Antibody Fv substitutions against a UPF0223 protein

An isoleucine at the start of a helix was the most distinctive residue of this site on the UPF0223 protein from Bacillota, contacted by both chains of the starting antibody Fv. Nothing was tested at the bench: all structures and effects on binding were computed predictions.

Target: MYDYPLDPSWSIDEITTVIALYNAVEKAYEGGIARHEFMNAYRAFTAIVDSQAMQKQLDRAFEKASSYSIYKVFKEAQKGVEWIQL

Starting Fv: VH: DVQLQESGPGLVKPSQSLSLTCTVTGYSITSLNFWNWIRQFPGNELEWMGYILNEEIIQYNPSLKSRISITRDTSKNQFFLQLNPVTTEDTATYYCARNPIEKKDIDYWGQGTLVTVSA VL: DIKMTQSPSLMSASPGEKVTMTCSASSSISNVYWYQQKPRSSPKPWIYLTSNLASGVPARFSGSGSGTSYSLTISSMEAEDAATYYCQQTSSSTPTFGAGTKLEIK

Backbone model:
Amino acid sequence: MYDYPLDPSWSIDEITTVIALYNAVEKAYEGGIARHEFMNAYRAFTAIVDSQAMQKQLDRAFEKASSYSIYKVFKEAQKGVEWIQL
Amino acid sequence: DVQLQESGPGLVKPSQSLSLTCTVTGYSITSLNFWNWIRQFPGNELEWMGYILNEEIIQYNPSLKSRISITRDTSKNQFFLQLNPVTTEDTATYYCARNPIEKKDIDYWGQGTLVTVSA
Amino acid sequence: DIKMTQSPSLMSASPGEKVTMTCSASSSISNVYWYQQKPRSSPKPWIYLTSNLASGVPARFSGSGSGTSYSLTISSMEAEDAATYYCQQTSSSTPTFGAGTKLEIK
Repeated sequence: MYDYPLDPSWSIDEITTVIALYNAVEKAYEGGIARHEFMNAYRAFTAIVDSQAMQKQLDRAFEKASSYSIYKVFKEAQKGVEWIQL
Repeated sequence: DVQLQESGPGLVKPSQSLSLTCTVTGYSITSLNFWNWIRQFPGNELEWMGYILNEEIIQYNPSLKSRISITRDTSKNQFFLQLNPVTTEDTATYYCARNPIEKKDIDYWGQGTLVTVSA
Repeated sequence: DIKMTQSPSLMSASPGEKVTMTCSASSSISNVYWYQQKPRSSPKPWIYLTSNLASGVPARFSGSGSGTSYSLTISSMEAEDAATYYCQQTSSSTPTFGAGTKLEIK
């Protein structure tokens, strides 16, 4: 079990949105996820964390905790594959 | 089935501390959910008091921030409310409650415990 | 923080009537949540994410809305629907409830 990197200043809606992205990344590594499902979660995440610097900080913190990279899953989604599995 | 149950004293004197326990059965409080305290005043108004997600993510209603503490004991599957000091305006029915991450509604409420603050 | 205003505070309806109550937010929110409460009972989840019925909620209930304006509708009033209904938002860092709409049967 690992801790998700979260910001205490976020609302309930924001925390749940960011966790949904973390769950989508976990699915991509652990059994696969539909591209559209991942991209929906990713877009909602970037609307909350709209700084690329902050997105990179969270990606690194999440990778340190989980060993999974948000960015790598996003790059796979950009290739146009319909099913993302790492 | 998930059950939440409040316990603690029903009568507290002004200027003292209110302490309540929520005992959760049928579900682990270490699972990622918002574990809330909510109170209902005699006029039926509901007020969200705060939640604990884990020891690093705790939020309080700003109106209570100087007086409230929410903690948990994962070994007992319990979480706690402390409100100090109290006044007669804190007389209310106190609920512990869960928000699941996915649905965001408060899907399980405790039975509620009436706390009267009176000299 | 976001204030939730429910209207009306009190209403009555006869069996079979359509009932609509409203909940407005002081600034835009993503969704509203509705709870039903009967005397001497805890609130019960009723509608989540604006329009989804909680488990066990009769199909005569519906929810709708967006932005700052939301509503709960009962297509045909039943005696068991007499209760107080509360709306809630979770879009700001402080979740807030409306003051409630008390619905009575005529």

Numbering runs sequentially along each chain, without an antibody scheme. That isoleucine, target Ile12, shared its helix with Asp13, Ile15, Thr16 and Ile19, and the preceding loop ran through Tyr4 to Ser11. Each mutant was compared with the parent, meaning the best design up to then. Residues given no chain label belong to the target.

The first mutant was heavy-chain Tyr51Phe with light-chain Ser93Arg. The tyrosine lay against Ile12, and the serine grazed Ser9 and Ser11. With these substitutions, predicted affinity held steady, and the parent stayed. The phenylalanine still met Ile12, suggesting the hydroxyl was dispensable, and the arginine hydrogen-bonded to the Ser9 backbone without evident benefit.

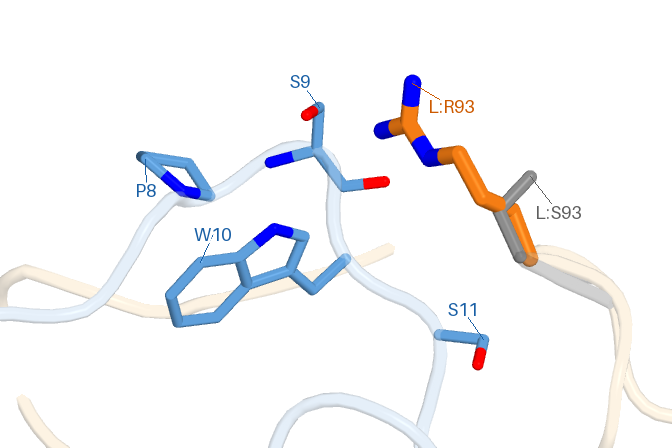
Light-chain Ser93Arg beside target Pro8 to Ser11, with the old side chain gray, the new one orange and the target's residues blue. Here and below, any dashes link polar atoms that lie close in one sampled model; the description keeps to bonds found in a majority of the models.

Heavy-chain Leu53Phe/Glu55Lys/Lys104Gly replaced a leucine that brushed Leu6 and Ile15, a glutamate with no lasting contact, and a lysine hydrogen-bonded to Thr16. In silico this looked like an upgrade, and it became the parent. The phenylalanine settled against Leu6 and Ile19, while the other new residues stayed clear of the target. Fuller coverage of that hydrophobic patch may have outweighed the lost bond, though no substitution was tested alone.

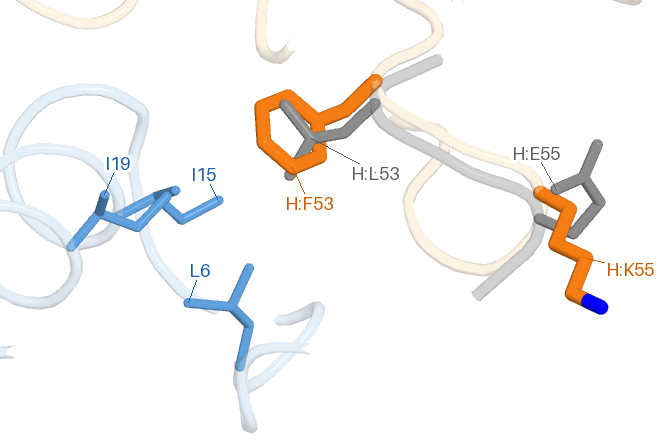
Heavy-chain Leu53Phe/Glu55Lys with target Leu6, Ile15 and Ile19.

Light-chain Ser92Ala/Ser93Gly trimmed serines in CDR-L3 that skimmed Ser11 and, for the latter, Ser9. The binder was modified and its computed affinity hardly moved, so the parent was kept. Both new residues only grazed Ser11, and light-chain Pro95 now met Ile12. The hydroxyls apparently contributed little.

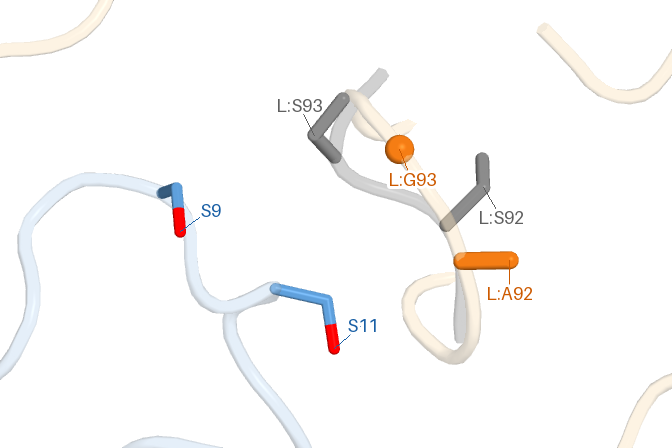
Light-chain Ser92Ala/Ser93Gly near target Ser9 and Ser11.

In heavy-chain Leu32Gln/Phe34Met/Tyr51Arg, the leucine had rested on Tyr4, the phenylalanine on Ile12, Ile15 and Thr16, and the tyrosine on Ile12. Carrying these, the binder was expected to lose much affinity. The glutamine added contact with Asp3, but the methionine held only Ile12, which the arginine also touched. Less helix coverage and a charge beside a hydrophobic residue were both plausible costs.

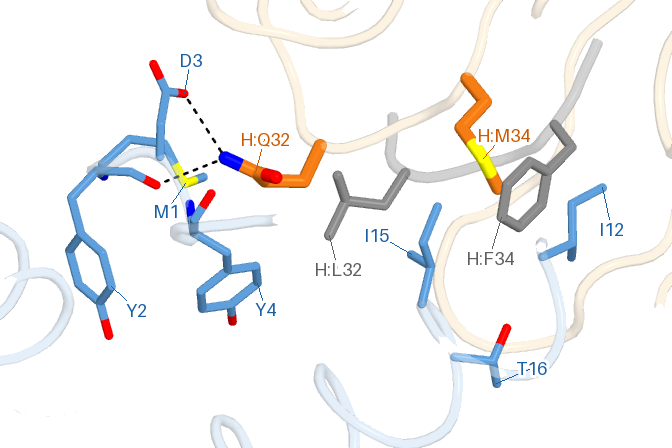
Heavy-chain Leu32Gln/Phe34Met with target Asp3, Tyr4, Ile12, Ile15 and Thr16.

Heavy-chain Asn99Leu came with light-chain Ser91Arg. The asparagine scarcely reached Ile12; the serine bonded to Ser11 and Asp13 through its backbone and to Asp13 through its side chain. The computed check showed an improvement, and this mutant became the parent. The leucine packed against Ile12, a natural partner for a nonpolar side chain. The arginine gave up the side-chain bond but kept the backbone bonds and reached Ile48. Either could have supplied the gain.

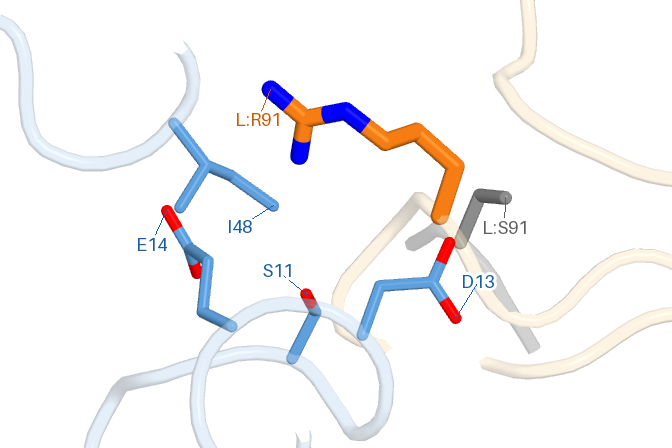
Light-chain Ser91Arg with target Ser11, Asp13, Glu14 and Ile48.

Heavy-chain Leu99Val with light-chain Ser92Asn/Ser93Thr altered that leucine on Ile12 and the serines skimming Ser11. Through these substitutions, modelled affinity fell sharply. The valine, probably too short, lost Ile12. The light-chain threonine leaned on Ser11, but light-chain Thr90 lost its backbone bond with Asp13.

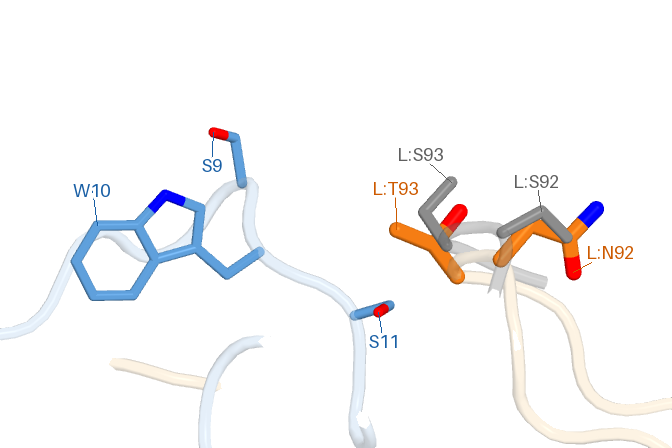
Light-chain Ser92Asn/Ser93Thr beside target Ser9, Trp10 and Ser11.

Light-chain Thr90Ser/Ser92Pro changed a threonine that touched Ile12 and hydrogen-bonded to Asp13, plus a serine near Ser11. A binder bearing both was predicted to be far weaker. The new serine lost the Asp13 bonds and barely reached Ile12, while heavy-chain Leu99 slipped off Ile12 and light-chain Arg91 lost its Ser11 bond. The missing methyl or the proline's rigid backbone may have unseated the loop.

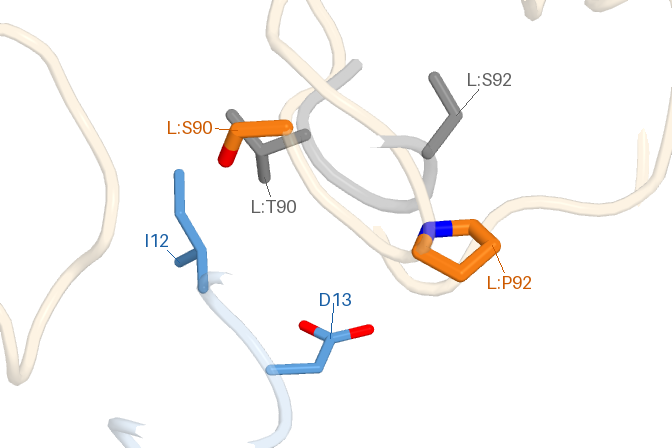
Light-chain Thr90Ser/Ser92Pro at target Ile12 and Asp13, with the old binder laid onto the new pose.

Heavy-chain Tyr51His and light-chain Thr90His replaced residues flanking Ile12, the threonine also bonding to Asp13. In silico the pair looked like an upgrade and was carried forward as the parent. Both histidines lay against Ile12, and the light-chain one bonded to Asp13, although the backbone bond there disappeared. Heavy-chain Phe53 gained Ile15 as heavy-chain Phe34 left Thr16. A ring that can both pack and donate a hydrogen bond plausibly suited this boundary between nonpolar and acidic residues.

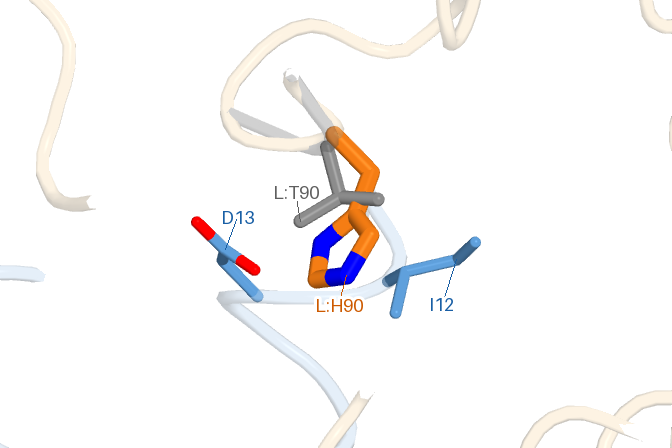
Light-chain Thr90His with target Ile12 and Asp13.

Heavy-chain Phe34Trp with light-chain His90Phe changed the ring on Ile12 and Ile15 and the histidine spanning Ile12 and Asp13. Computed affinity dropped steeply. The new rings kept the isoleucine contacts, but phenylalanine could not bond to Asp13. Heavy-chain Phe53 and Ile57 also lost Ile15, perhaps crowded by the tryptophan.

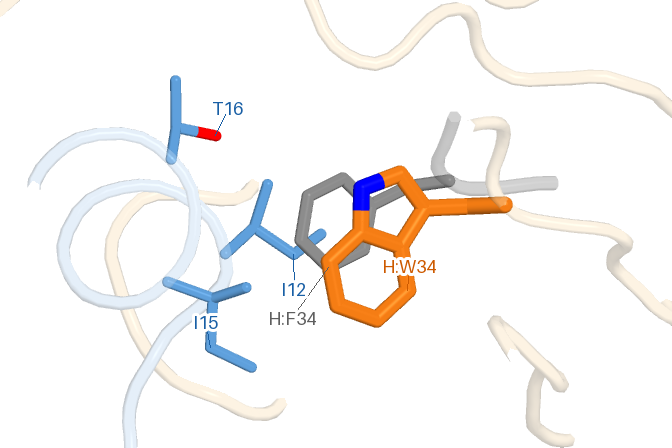
Heavy-chain Phe34Trp with target Ile12, Ile15 and Thr16.

Heavy-chain Leu99Thr/Ile101Gly shortened CDR-H3 side chains that covered Ile12 and, for the isoleucine, Thr16 and Ile19. With them, a large loss of affinity was expected. The threonine made no lasting contact and the glycine only brushed Thr16, presumably leaving the helix's hydrophobic face underfilled.

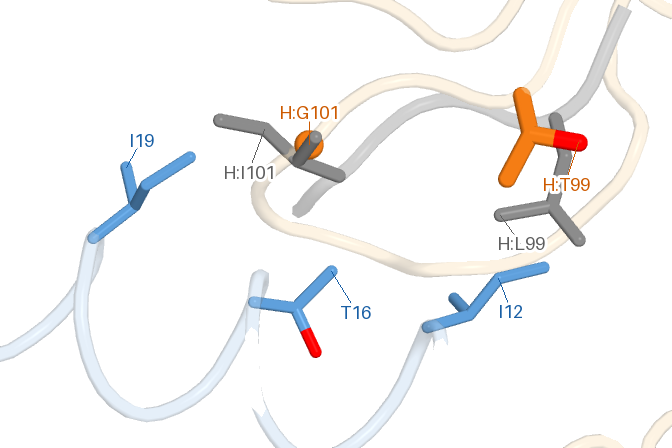
Heavy-chain Leu99Thr/Ile101Gly with target Ile12, Thr16 and Ile19.

Heavy-chain Phe34Val with light-chain His90Asn replaced the rings on Ile12 that also reached Ile15 and Asp13, respectively. The prediction was a downgrade. The valine held only Ile12, and heavy-chain Phe53 lost Ile19. The asparagine made backbone bonds to Ser11 and Asp13, and light-chain Arg91 formed a salt bridge with Glu14, but these polar gains apparently did not repay the disturbed packing.

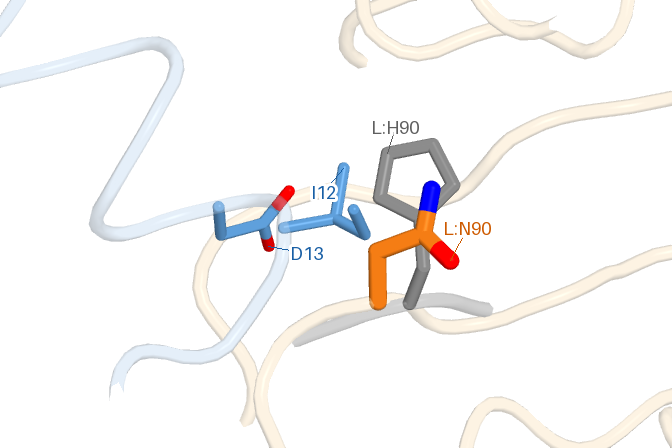
Light-chain His90Asn with target Ile12 and Asp13.

Light-chain Ser30Asn/His90Ile/Arg91Tyr altered a serine grazing Asp13, the histidine bonded to it, and the arginine contacting Ser11, Asp13 and Ile48. So modified, the binder lost much of its predicted affinity. The asparagine bonded to Asp13, but the isoleucine kept only Ile12 and the tyrosine only the Ser11 bond. A bond from CDR-L1 seemed a poor replacement for CDR-L3's hold on Asp13.

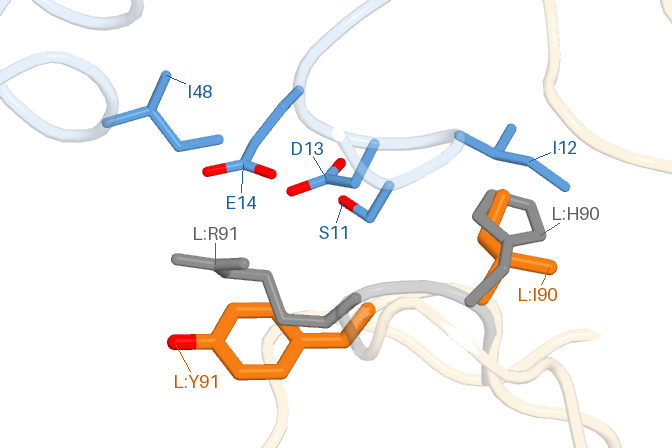
Light-chain His90Ile/Arg91Tyr with target Ser11 to Glu14 and Ile48.

Heavy-chain Phe53Leu/Ile101Gly removed the ring spanning Leu6, Ile15 and Ile19 and the side chain over Thr16 and Ile19. A binder carrying these was expected to be much weaker. Both replacements only skimmed the target. Heavy-chain Leu32 picked up Leu6 and Ile19, and heavy-chain Glu102 bonded to Asn23, evidently too little to offset the lost bulk.

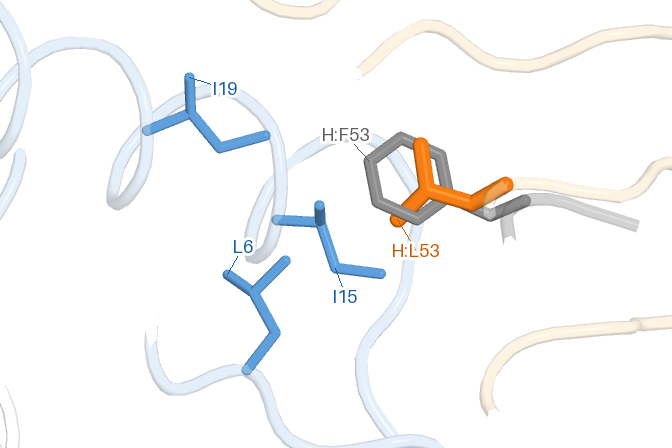
Heavy-chain Phe53Leu with target Leu6, Ile15 and Ile19.

Heavy-chain Phe34Ile/His51Phe changed residues that sat on Ile12, the phenylalanine also on Ile15. In silico it looked like a step down. The isoleucine kept both contacts and the new phenylalanine added Ser11 and Ile15, yet light-chain Arg91 lost its backbone bonds. Repacking on one side of Ile12 may have displaced the loop on the other.

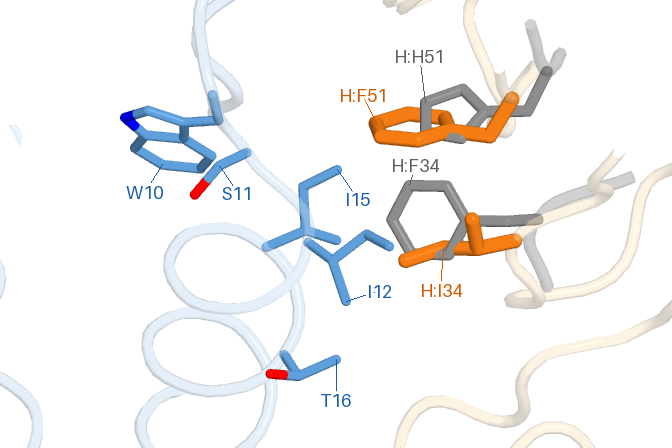
Heavy-chain Phe34Ile/His51Phe with target Ser11, Ile12 and Ile15.

Heavy-chain Phe34Pro with light-chain His90Asp/Ser93Tyr replaced the ring on Ile12 and Ile15, the histidine on Ile12 and Asp13, and a serine near Ser11. Modelled affinity fell greatly. No reliable bound arrangement emerged, so contacts could not explain the result, although an aspartate near Asp13 would be expected to repel it.

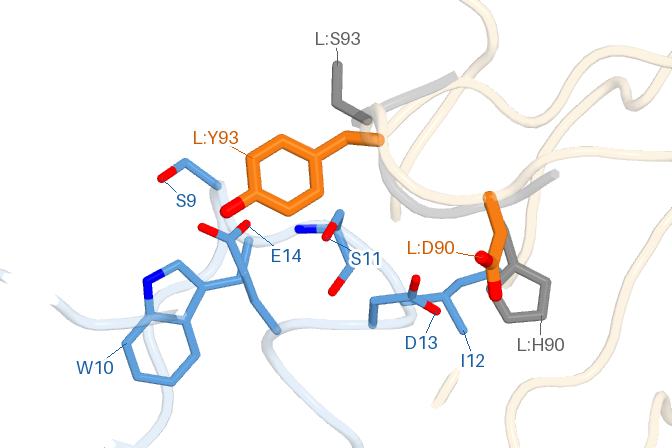
Light-chain His90Asp/Ser93Tyr near target Ser9 to Glu14, with the mutant laid onto the earlier design's pose.

In heavy-chain His51Met/Ile57Val/Ile101Asn, the histidine had touched Ile12, the first isoleucine Leu6, Pro8 and Ile15, and the second Thr16 and Ile19. With these, affinity was predicted to fall a long way. The methionine barely met Ile12, the valine lost Ile15, and the asparagine kept its contacts but put an amide against Ile19. Each probably weakened the hydrophobic fit.

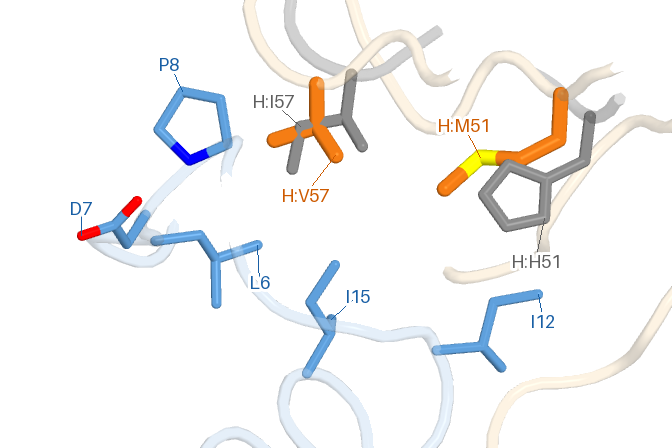
Heavy-chain His51Met/Ile57Val with target Leu6, Pro8, Ile12 and Ile15.

Heavy-chain Leu32Tyr/Leu99Val with light-chain Ser92Gly changed the leucines on Tyr4 and Ile12 and a serine skimming Ser11. The computed check showed a large downgrade. The tyrosine bonded to the Tyr4 backbone, but the valine again missed Ile12 and light-chain Arg91 lost its Asp13 bond. Insufficient reach at heavy-chain 99 was a likely contributor.

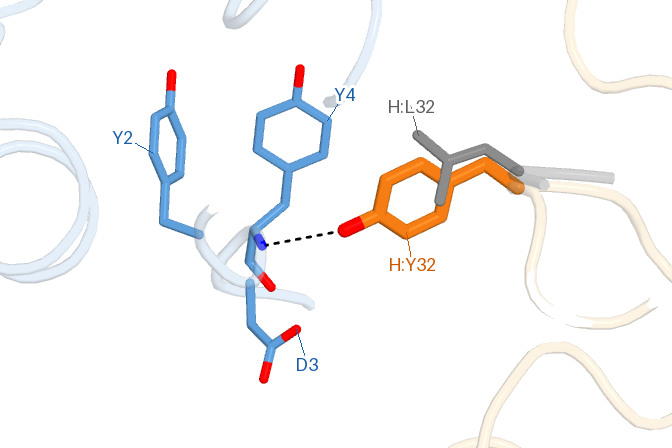
Heavy-chain Leu32Tyr with target Tyr2, Asp3 and Tyr4.

Heavy-chain Gln59Arg/Ile101Leu/Glu102Asp altered a glutamine bonded to the Pro8 and Trp10 backbone, the isoleucine over Thr16 and Ile19, and a glutamate without lasting contact. Through these changes, predicted affinity fell. The leucine preserved the packing and the aspartate stayed clear, while the arginine bonded to the Ser9 backbone instead. The glutamine's amide, both donor and acceptor, probably matched this loop better.

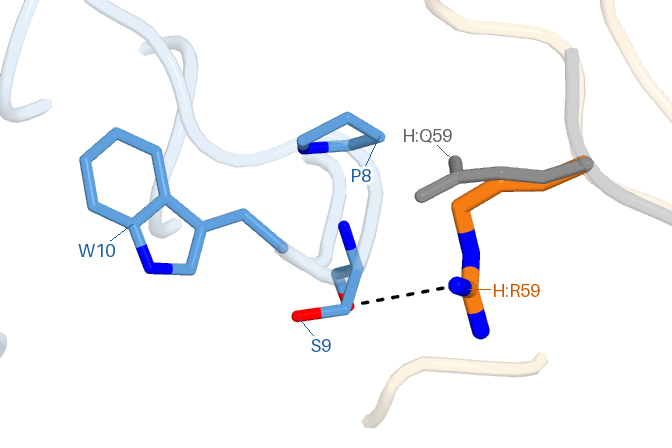
Heavy-chain Gln59Arg with target Pro8, Ser9 and Trp10.

The best design carried heavy-chain Tyr51His/Leu53Phe/Glu55Lys/Asn99Leu/Lys104Gly and light-chain Thr90His/Ser91Arg. It was predicted to bind far better than the start, with a confidently modelled interface.

Final Fv: VH: DVQLQESGPGLVKPSQSLSLTCTVTGYSITSLNFWNWIRQFPGNELEWMGHIFNKEIIQYNPSLKSRISITRDTSKNQFFLQLNPVTTEDTATYYCARLPIEKGDIDYWGQGTLVTVSA VL: DIKMTQSPSLMSASPGEKVTMTCSASSSISNVYWYQQKPRSSPKPWIYLTSNLASGVPARFSGSGSGTSYSLTISSMEAEDAATYYCQQHRSSTPTFGAGTKLEIK

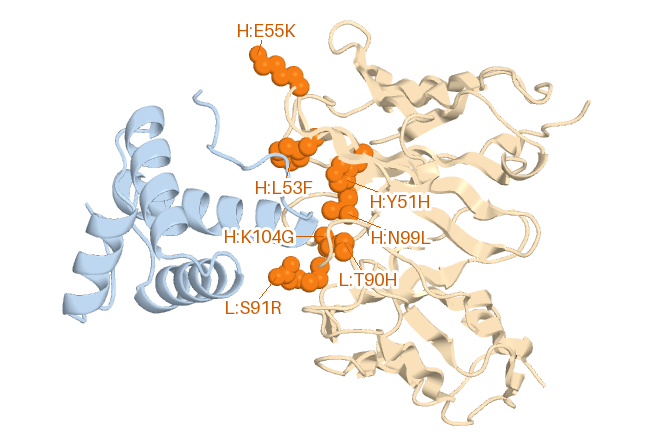
The final complex, with the target pale blue, the binder pale orange and side chains that differ from the start as orange spheres.

The predictions favored close packing over the target's hydrophobic helix face. Ile12 was best enclosed by heavy-chain Phe34, a ring such as histidine at heavy-chain 51, and leucine at heavy-chain 99, where valine and threonine fell short. Around Leu6, Ile15 and Ile19, they favored phenylalanine at heavy-chain 53 and isoleucines at heavy-chain 57 and 101, with heavy-chain Leu32 on Tyr4.

At the polar rim, they favored heavy-chain Gln59 against the loop backbone, light-chain His90 bonding to Asp13, and light-chain Arg91 holding Ser11 and Asp13 through its backbone while reaching Ile48. Light-chain 92 and 93 tolerated small residues. Because substitutions came in groups, these preferences remained inferences, but the predictions argued against shrinking the hydrophobic side chains, replacing heavy-chain Phe34, putting a nonpolar or acidic residue at light-chain 90, and trading central packing for peripheral hydrogen bonds.